The target was a carrier domain-containing protein from Cystobacterineae.

Target sequence: MSIEHPPITQMEQRLAGYWGELLGLQEIGRGDDFISLGGNSLLATMLANRIEDDLGIRPTMGELFNTLGEVATLCEQLVREQAEAGR

Starting nanobody (VHH) sequence: EVQLVESGGGVVQPGGSLRLSCAASGFTISSYFLYWYRQAAGIERELIARILTDGSTRYVDSVKGRFTISRDNSENTMYLQMNSLRAEDTGLYYCAAINVDPYAPDSGPYWGQGTLVTVSS

A model of the two together, with the target as the first chain:
Amino acid sequence: MSIEHPPITQMEQRLAGYWGELLGLQEIGRGDDFISLGGNSLLATMLANRIEDDLGIRPTMGELFNTLGEVATLCEQLVREQAEAGR
Amino acid sequence: EVQLVESGGGVVQPGGSLRLSCAASGFTISSYFLYWYRQAAGIERELIARILTDGSTRYVDSVKGRFTISRDNSENTMYLQMNSLRAEDTGLYYCAAINVDPYAPDSGPYWGQGTLVTVSS
Repeated sequence: MSIEHPPITQMEQRLAGYWGELLGLQEIGRGDDFISLGGNSLLATMLANRIEDDLGIRPTMGELFNTLGEVATLCEQLVREQAEAGR
Repeated sequence: EVQLVESGGGVVQPGGSLRLSCAASGFTISSYFLYWYRQAAGIERELIARILTDGSTRYVDSVKGRFTISRDNSENTMYLQMNSLRAEDTGLYYCAAINVDPYAPDSGPYWGQGTLVTVSS
């Protein structure tokens, strides 16, 4: 459950905020996954839009149906790749 | 009437293999992302593998190299080949499906009822 595996990184905490807002939930753990919490393709699209607005990256919809921790790792990688491409 | 029905579970010794099936009816899986979950007693359901519409797959670390997810759109069925089974793989295995179109009616997720896998000597 979320209290055994709380979000640790700043990216995990940011994404937990987005997930909480979109799904109407208060506590999101790093092992919780978007589908089990009630996510669907519409909510995944809204999540992708929020990530793009705030971070300038856009994960594919299929990549967002995963655990909070895995999505955070992906987003960190995409931000890093975007910064490297700008060099 | 949309349904996912898992089958292929059973009792197997450590080191053994099982192949699970997830048969879909009421929709065609070709436009769906597909997932396998498992639930051990007293623990919440966990995602263990996924397969996207382009065939790409991903696995959690605990099953990488031992489990293989696949889909057969012509049979409207997804599979999970489980090799080198361990006691900690014991649990109820569920499939799930998500329509890739965010505006489709009945956007899901759809869940199966689960099939039990018991790994014991």

All structures and outcomes described here were predicted by computer, and none was measured in the laboratory.

The first trial changed the binder's valine 100 to aspartate (numbering runs sequentially along each chain, not by an antibody scheme). Val100, in the CDR3 loop, only grazed the target's Ser41 and Met61. The variant was neither a better nor a poorer predicted binder, so the starting design remained the running best. Asp100 was just as peripheral, which probably explained why its charge was tolerated.

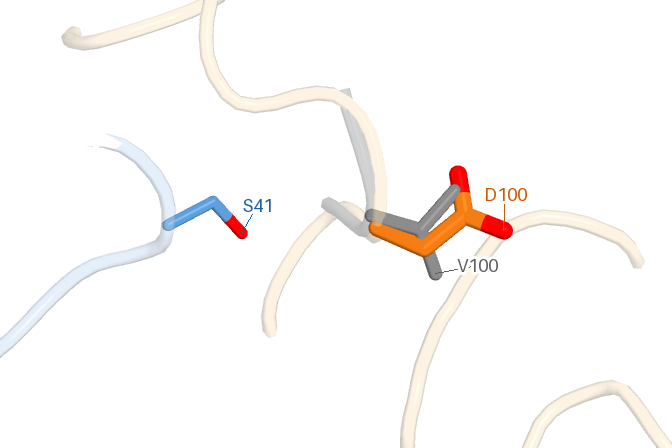
Valine 100 to aspartate beside the target's Ser41, with the old side chain in gray, the new one in orange and the target in blue. Each close-up shows one of several predicted models, with close polar atoms joined by dashes; some don't hold up in repeat predictions, and the text doesn't count them.

The second trial changed isoleucine 98 to valine in CDR3, where Ile98 lay against the target's Ile35 and Phe65. This gave a better predicted binder, which became the running best. Val98 kept those hydrophobic partners and also met the target's Asn40. Valine is branched like isoleucine but one carbon smaller, and it may have let the loop settle more comfortably on this patch.

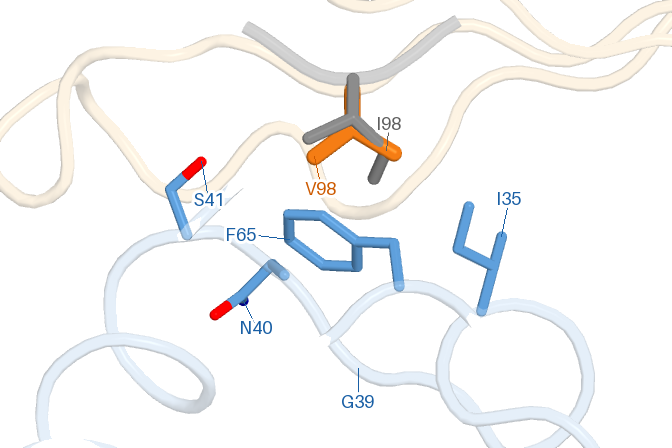
Isoleucine 98 to valine, with the target's Ile35, Asn40 and Phe65 among the residues drawn.

The third trial combined tyrosine 35 to phenylalanine in CDR1 with valine 100 to proline in CDR3. The binder's Tyr35 had rested on the target's Ile35 and Phe65, while Val100 skimmed the target's Ser41 and Met61. The result was a better predicted binder, and both replacements were carried forward. Each new residue kept its predecessor's contacts. Elsewhere, the binder's Leu47 reached the target's Asp33, and its Pro109 took over from Val98 against the target's Asn40. Removing a hydroxyl may have suited the nonpolar patch, and proline may have stiffened the loop, but the two effects could not be separated.

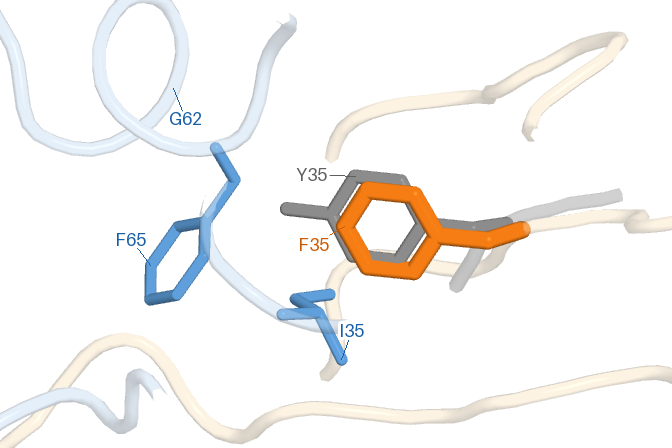
Tyrosine 35 to phenylalanine, with the target's Ile35, Gly62 and Phe65.

In the fourth trial, the replacement was proline 102 to isoleucine, at a CDR3 position that contacted the target's Ser41 and Leu42. The variant was a poorer predicted binder and was set aside. Ile102 touched Ser41 but not Leu42, and the binder's Pro109 parted from the target's Asn40. A change so far along the loop suggested that the proline ring had helped to hold CDR3 in shape.

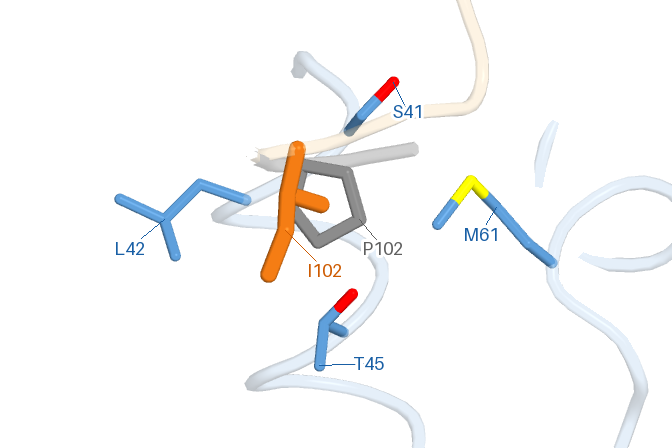
Proline 102 to isoleucine, with the target's Ser41, Leu42, Thr45 and Met61.

The fifth trial changed leucine 52 to phenylalanine in CDR2, where Leu52 covered the target's Gly62. Predicted binding was about the same, and leucine was retained. Phe52 also covered Gly62, while the binder's Arg50 exchanged a hydrogen bond to that glycine's backbone for a salt bridge with the target's Glu70. Glycine leaves a surface unobstructed by a side chain, and either nonpolar residue seemed able to lie on it.

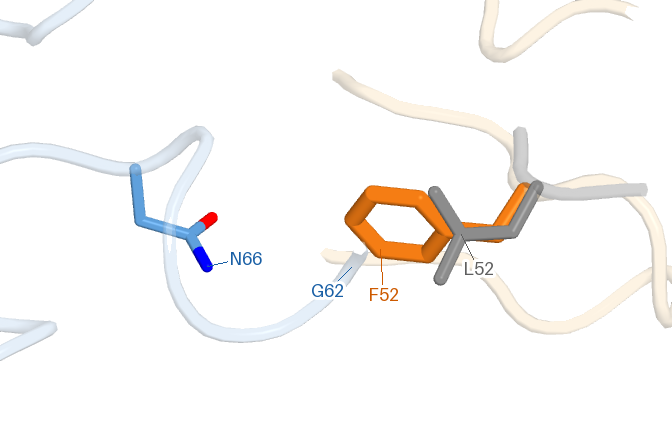
Leucine 52 to phenylalanine, with the target's Gly62 and Asn66.

The sixth trial paired phenylalanine 35 to methionine with proline 100 to alanine. The binder's Phe35 had pressed against the target's Ile35 and Phe65, whereas Pro100 hardly reached the target's Ser41 and Met61. A far poorer predicted binder resulted, and neither replacement was kept. Met35 held on to Ile35 but lost Phe65, and Ala100 stayed peripheral. The binder's Leu47 and Pro109 also lost the target's Asp33 and Asn40, respectively. The missing contact between aromatic rings was a plausible cause, although a more flexible CDR3 could have contributed.

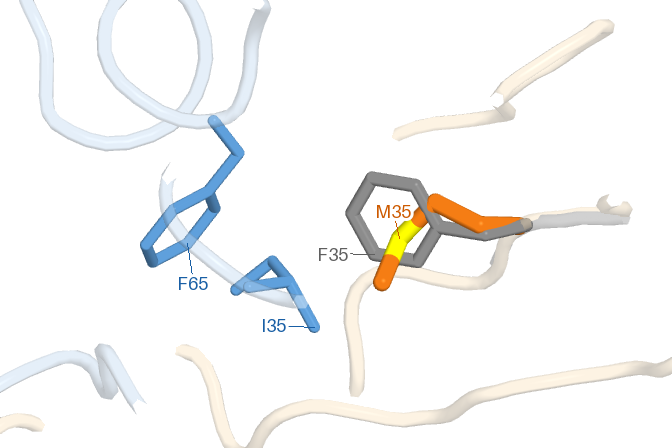
Phenylalanine 35 to methionine, with the target's Ile35 and Phe65.

The seventh trial changed arginine 58 to tryptophan in CDR2, where Arg58 formed a salt bridge with the target's Glu70. The variant proved a better predicted binder and became the running best. Trp58 lay against the target's Asn66 and Glu70 and made a hydrogen bond to the latter. The indole offers both a broad face and a hydrogen bond donor, which together apparently outweighed the lost charge pair.

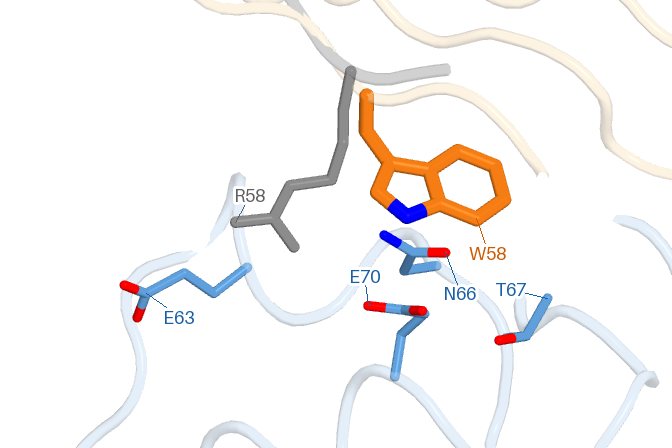
Arginine 58 to tryptophan, with the target's Glu63, Asn66, Thr67 and Glu70.

In the eighth trial, the replacement was phenylalanine 33 to isoleucine in CDR1. The binder's Phe33 had spanned the target's Met61, Gly62 and Phe65. The variant was a comparable predicted binder, and the running best stood. Ile33 touched only Phe65, suggesting that hydrophobic contact with this residue mattered more than the wider reach of the ring.

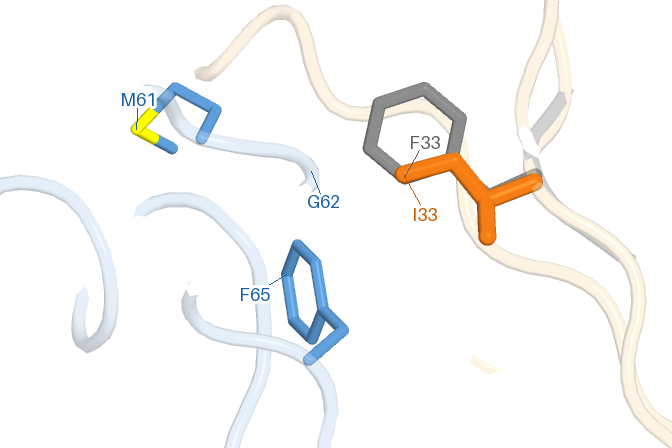
Phenylalanine 33 to isoleucine, with the target's Met61, Gly62 and Phe65.

The ninth trial changed phenylalanine 35 to arginine, at the CDR1 position that met the target's Ile35 and Phe65. This made a far poorer predicted binder, and phenylalanine stayed. The variant could not be placed reliably on the target, so no contacts could be assigned to Arg35. Burying a charged group against hydrophobic side chains is costly, which was the likely difficulty.

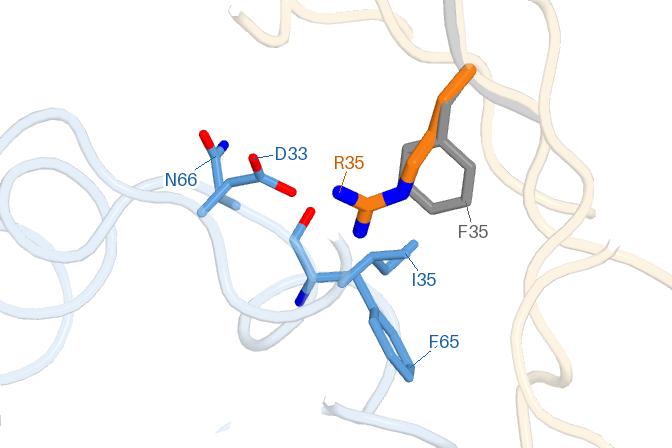
Phenylalanine 35 to arginine, with the variant superimposed on the earlier design's pose beside the target's Asp33, Ile35, Phe65 and Asn66.

The tenth trial joined phenylalanine 35 to tyrosine with proline 102 to isoleucine. In the running best, Phe35 contacted the target's Ile35 and Phe65, and Pro102 the target's Ser41 and Leu42. The pair yielded a poorer predicted binder and was dropped. Both new residues kept those partners, but the binder's Arg50 lost its hydrogen bond to the backbone of the target's Gly62. Ile102 had already been unfavorable alone, so the restored hydroxyl could not be blamed with confidence. Because Ile102 reached Leu42 this time, altered loop shape fitted both of its trials better than the loss of that contact did.

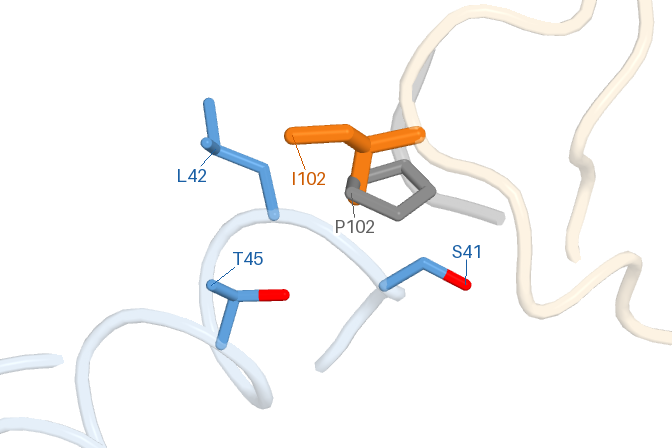
Proline 102 to isoleucine, with the target's Ser41, Leu42 and Thr45.

The eleventh trial changed glycine 108 to leucine in CDR3, where Gly108 just brushed the target's Asn40. As a predicted binder the variant was much the same, and it was not adopted. Leu108 also merely brushed Asn40, so its added bulk seemed to find no useful surface.

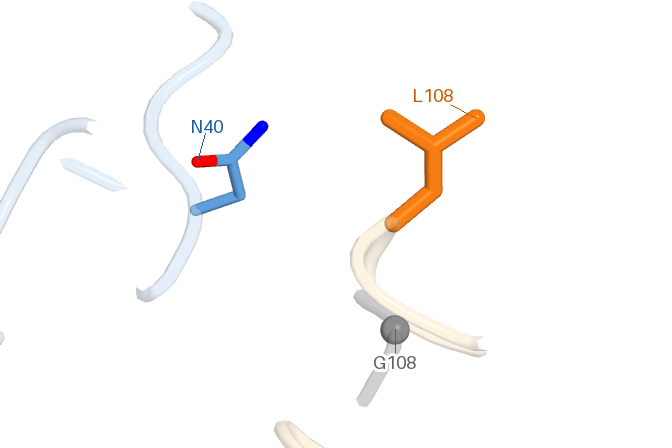
Glycine 108 to leucine, with the target's Asn40.

In the twelfth trial, the replacement was leucine 52 to histidine, at the CDR2 position over the target's Gly62. The outcome was a poorer predicted binder, leaving the running best unchanged. His52 stayed against Gly62 and added a hydrogen bond to its backbone. Since phenylalanine had been tolerated, polarity was a likelier problem than ring shape, and the new bond may not have repaid the cost of stripping water from the imidazole.

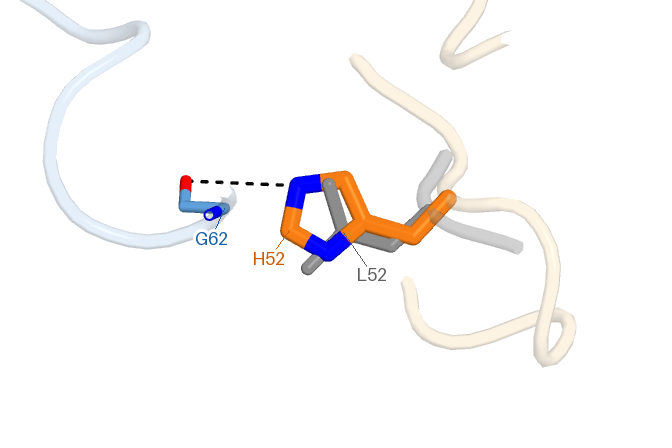
Leucine 52 to histidine, with the target's Gly62.

The thirteenth trial made two CDR3 replacements, asparagine 99 to aspartate and proline 100 to glutamine. Asn99 had a backbone hydrogen bond with the target's Ser41, and Pro100 lay at the fringe of the target's Ser41 and Met61. The variant was an equivalent predicted binder and was not carried forward. Asp99 preserved the bond, Gln100 remained at the fringe, and the binder's Arg50 gained a hydrogen bond to the backbone of the target's Phe65. A backbone interaction can survive a change of side chain, which probably explained the tolerance at position 99. Proline also appeared dispensable at position 100, at least alongside Asp99.

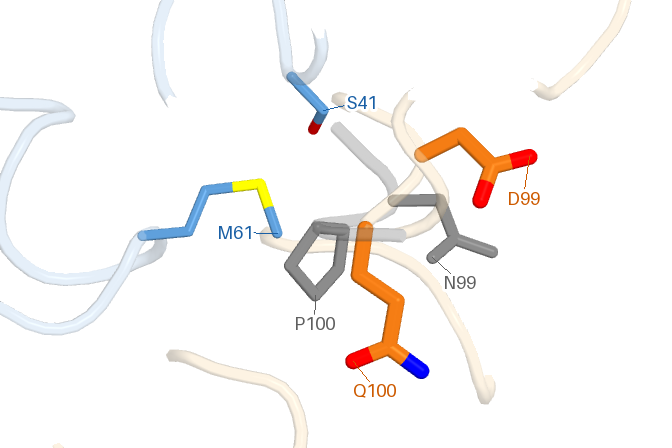
Asparagine 99 to aspartate and proline 100 to glutamine, with the target's Ser41 and Met61.

The fourteenth trial changed aspartate 101 to threonine in CDR3, where Asp101 made only glancing contact with the target's Ser41. A poorer predicted binder emerged, and aspartate was kept. Thr101 was equally marginal, while the binder's Tyr103 gained contacts with the target's Leu42 and Thr45, including a backbone hydrogen bond with Thr45. These contacts did not explain the decline.

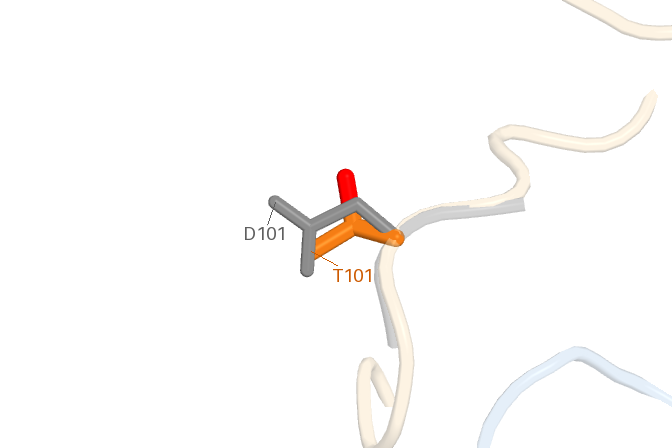
Aspartate 101 to threonine, with no target residue near enough to be drawn.

The fifteenth trial changed aspartate 101 to asparagine, starting from the same faint contact with the target's Ser41. The variant was no better or poorer as a predicted binder, so the running best stood. Asn101 likewise scarcely met Ser41. Asparagine has nearly the shape of aspartate without its charge, whereas threonine branches next to the backbone, so shape may have mattered more than charge at this point in the loop.

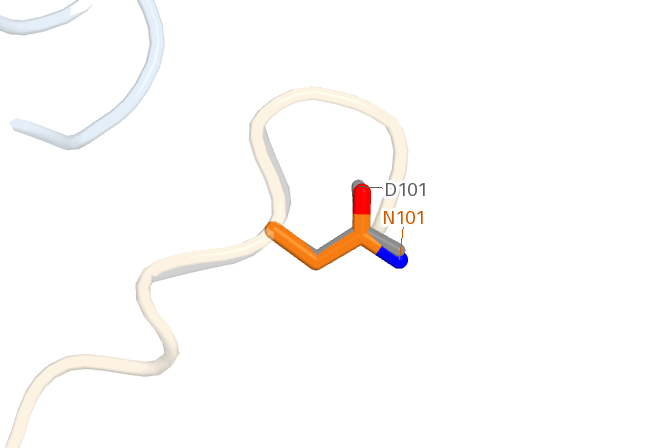
Aspartate 101 to asparagine, with no target residue close enough to appear.

In the sixteenth trial, the replacement was valine 98 to leucine, at the CDR3 position resting on the target's Ile35 and Phe65. It produced a similar predicted binder, and valine was retained. Leu98 kept those partners and added the target's Asn40. Leucine is as large as isoleucine, so size alone was unlikely to explain valine's earlier advantage, and the particular shape of isoleucine may have fitted less well.

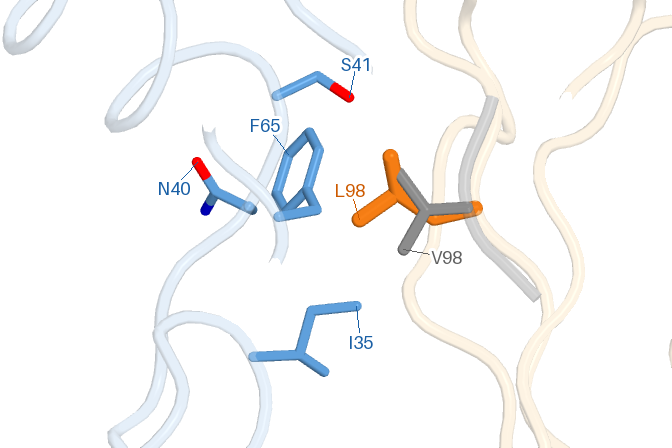
Valine 98 to leucine, with the target's Ile35, Asn40, Ser41 and Phe65.

The best design overall was therefore the one from the seventh trial, carrying tyrosine 35 to phenylalanine, arginine 58 to tryptophan, isoleucine 98 to valine and valine 100 to proline. It was a far better predicted binder than the starting nanobody, and its interface was modelled with confidence.

Final nanobody sequence: EVQLVESGGGVVQPGGSLRLSCAASGFTISSYFLFWYRQAAGIERELIARILTDGSTWYVDSVKGRFTISRDNSENTMYLQMNSLRAEDTGLYYCAAVNPDPYAPDSGPYWGQGTLVTVSS

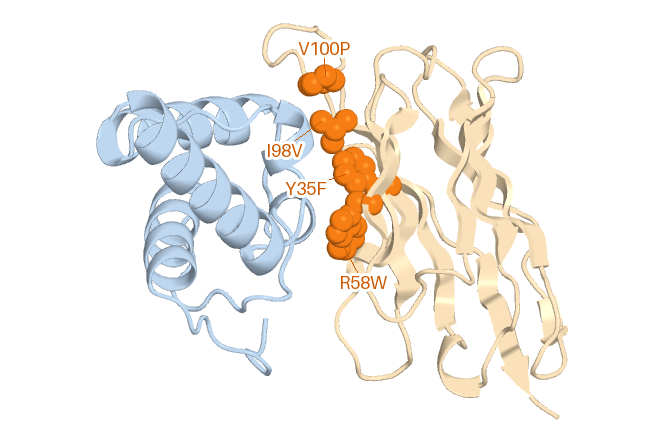
The whole final complex, with the target in pale blue, the binder in pale orange and the side chains that differ from the start as orange spheres.

Taken together, the predictions favored a binder that covered the target's Ile35 and Phe65 with nonpolar side chains. The binder's Phe35 and Val98 contacted both, supported by its Phe33 on the target's Phe65 and by its Pro109 and Trp111 on the target's Ile35. The best designs had phenylalanine at binder position 35 and valine or leucine at 98, while position 33 accepted isoleucine as well as phenylalanine. Around this core, the predictions favored leucine or phenylalanine at 52 over the target's Gly62, tryptophan at 58 against the target's Asn66 and Glu70, and proline at 102 beside the target's Ser41 and Leu42. Hydrogen bonds from the binder's Tyr37, Glu44, Arg50 and Asn99 to the target's Asp33, Ser2, Gly62 and Ser41, respectively, added to the modelled interface, although of these binder positions only 99 was varied.

The predictions argued against arginine at binder position 35 and probably methionine too, and against histidine at 52, isoleucine at 102 and threonine at 101, where aspartate or asparagine served better. Positions 99, 100 and 108 appeared more permissive. Extra hydrogen bonds did not by themselves make a better predicted binder, and the favored designs kept an aromatic ring on the hydrophobic patch and, by inference, preserved the shape of CDR3.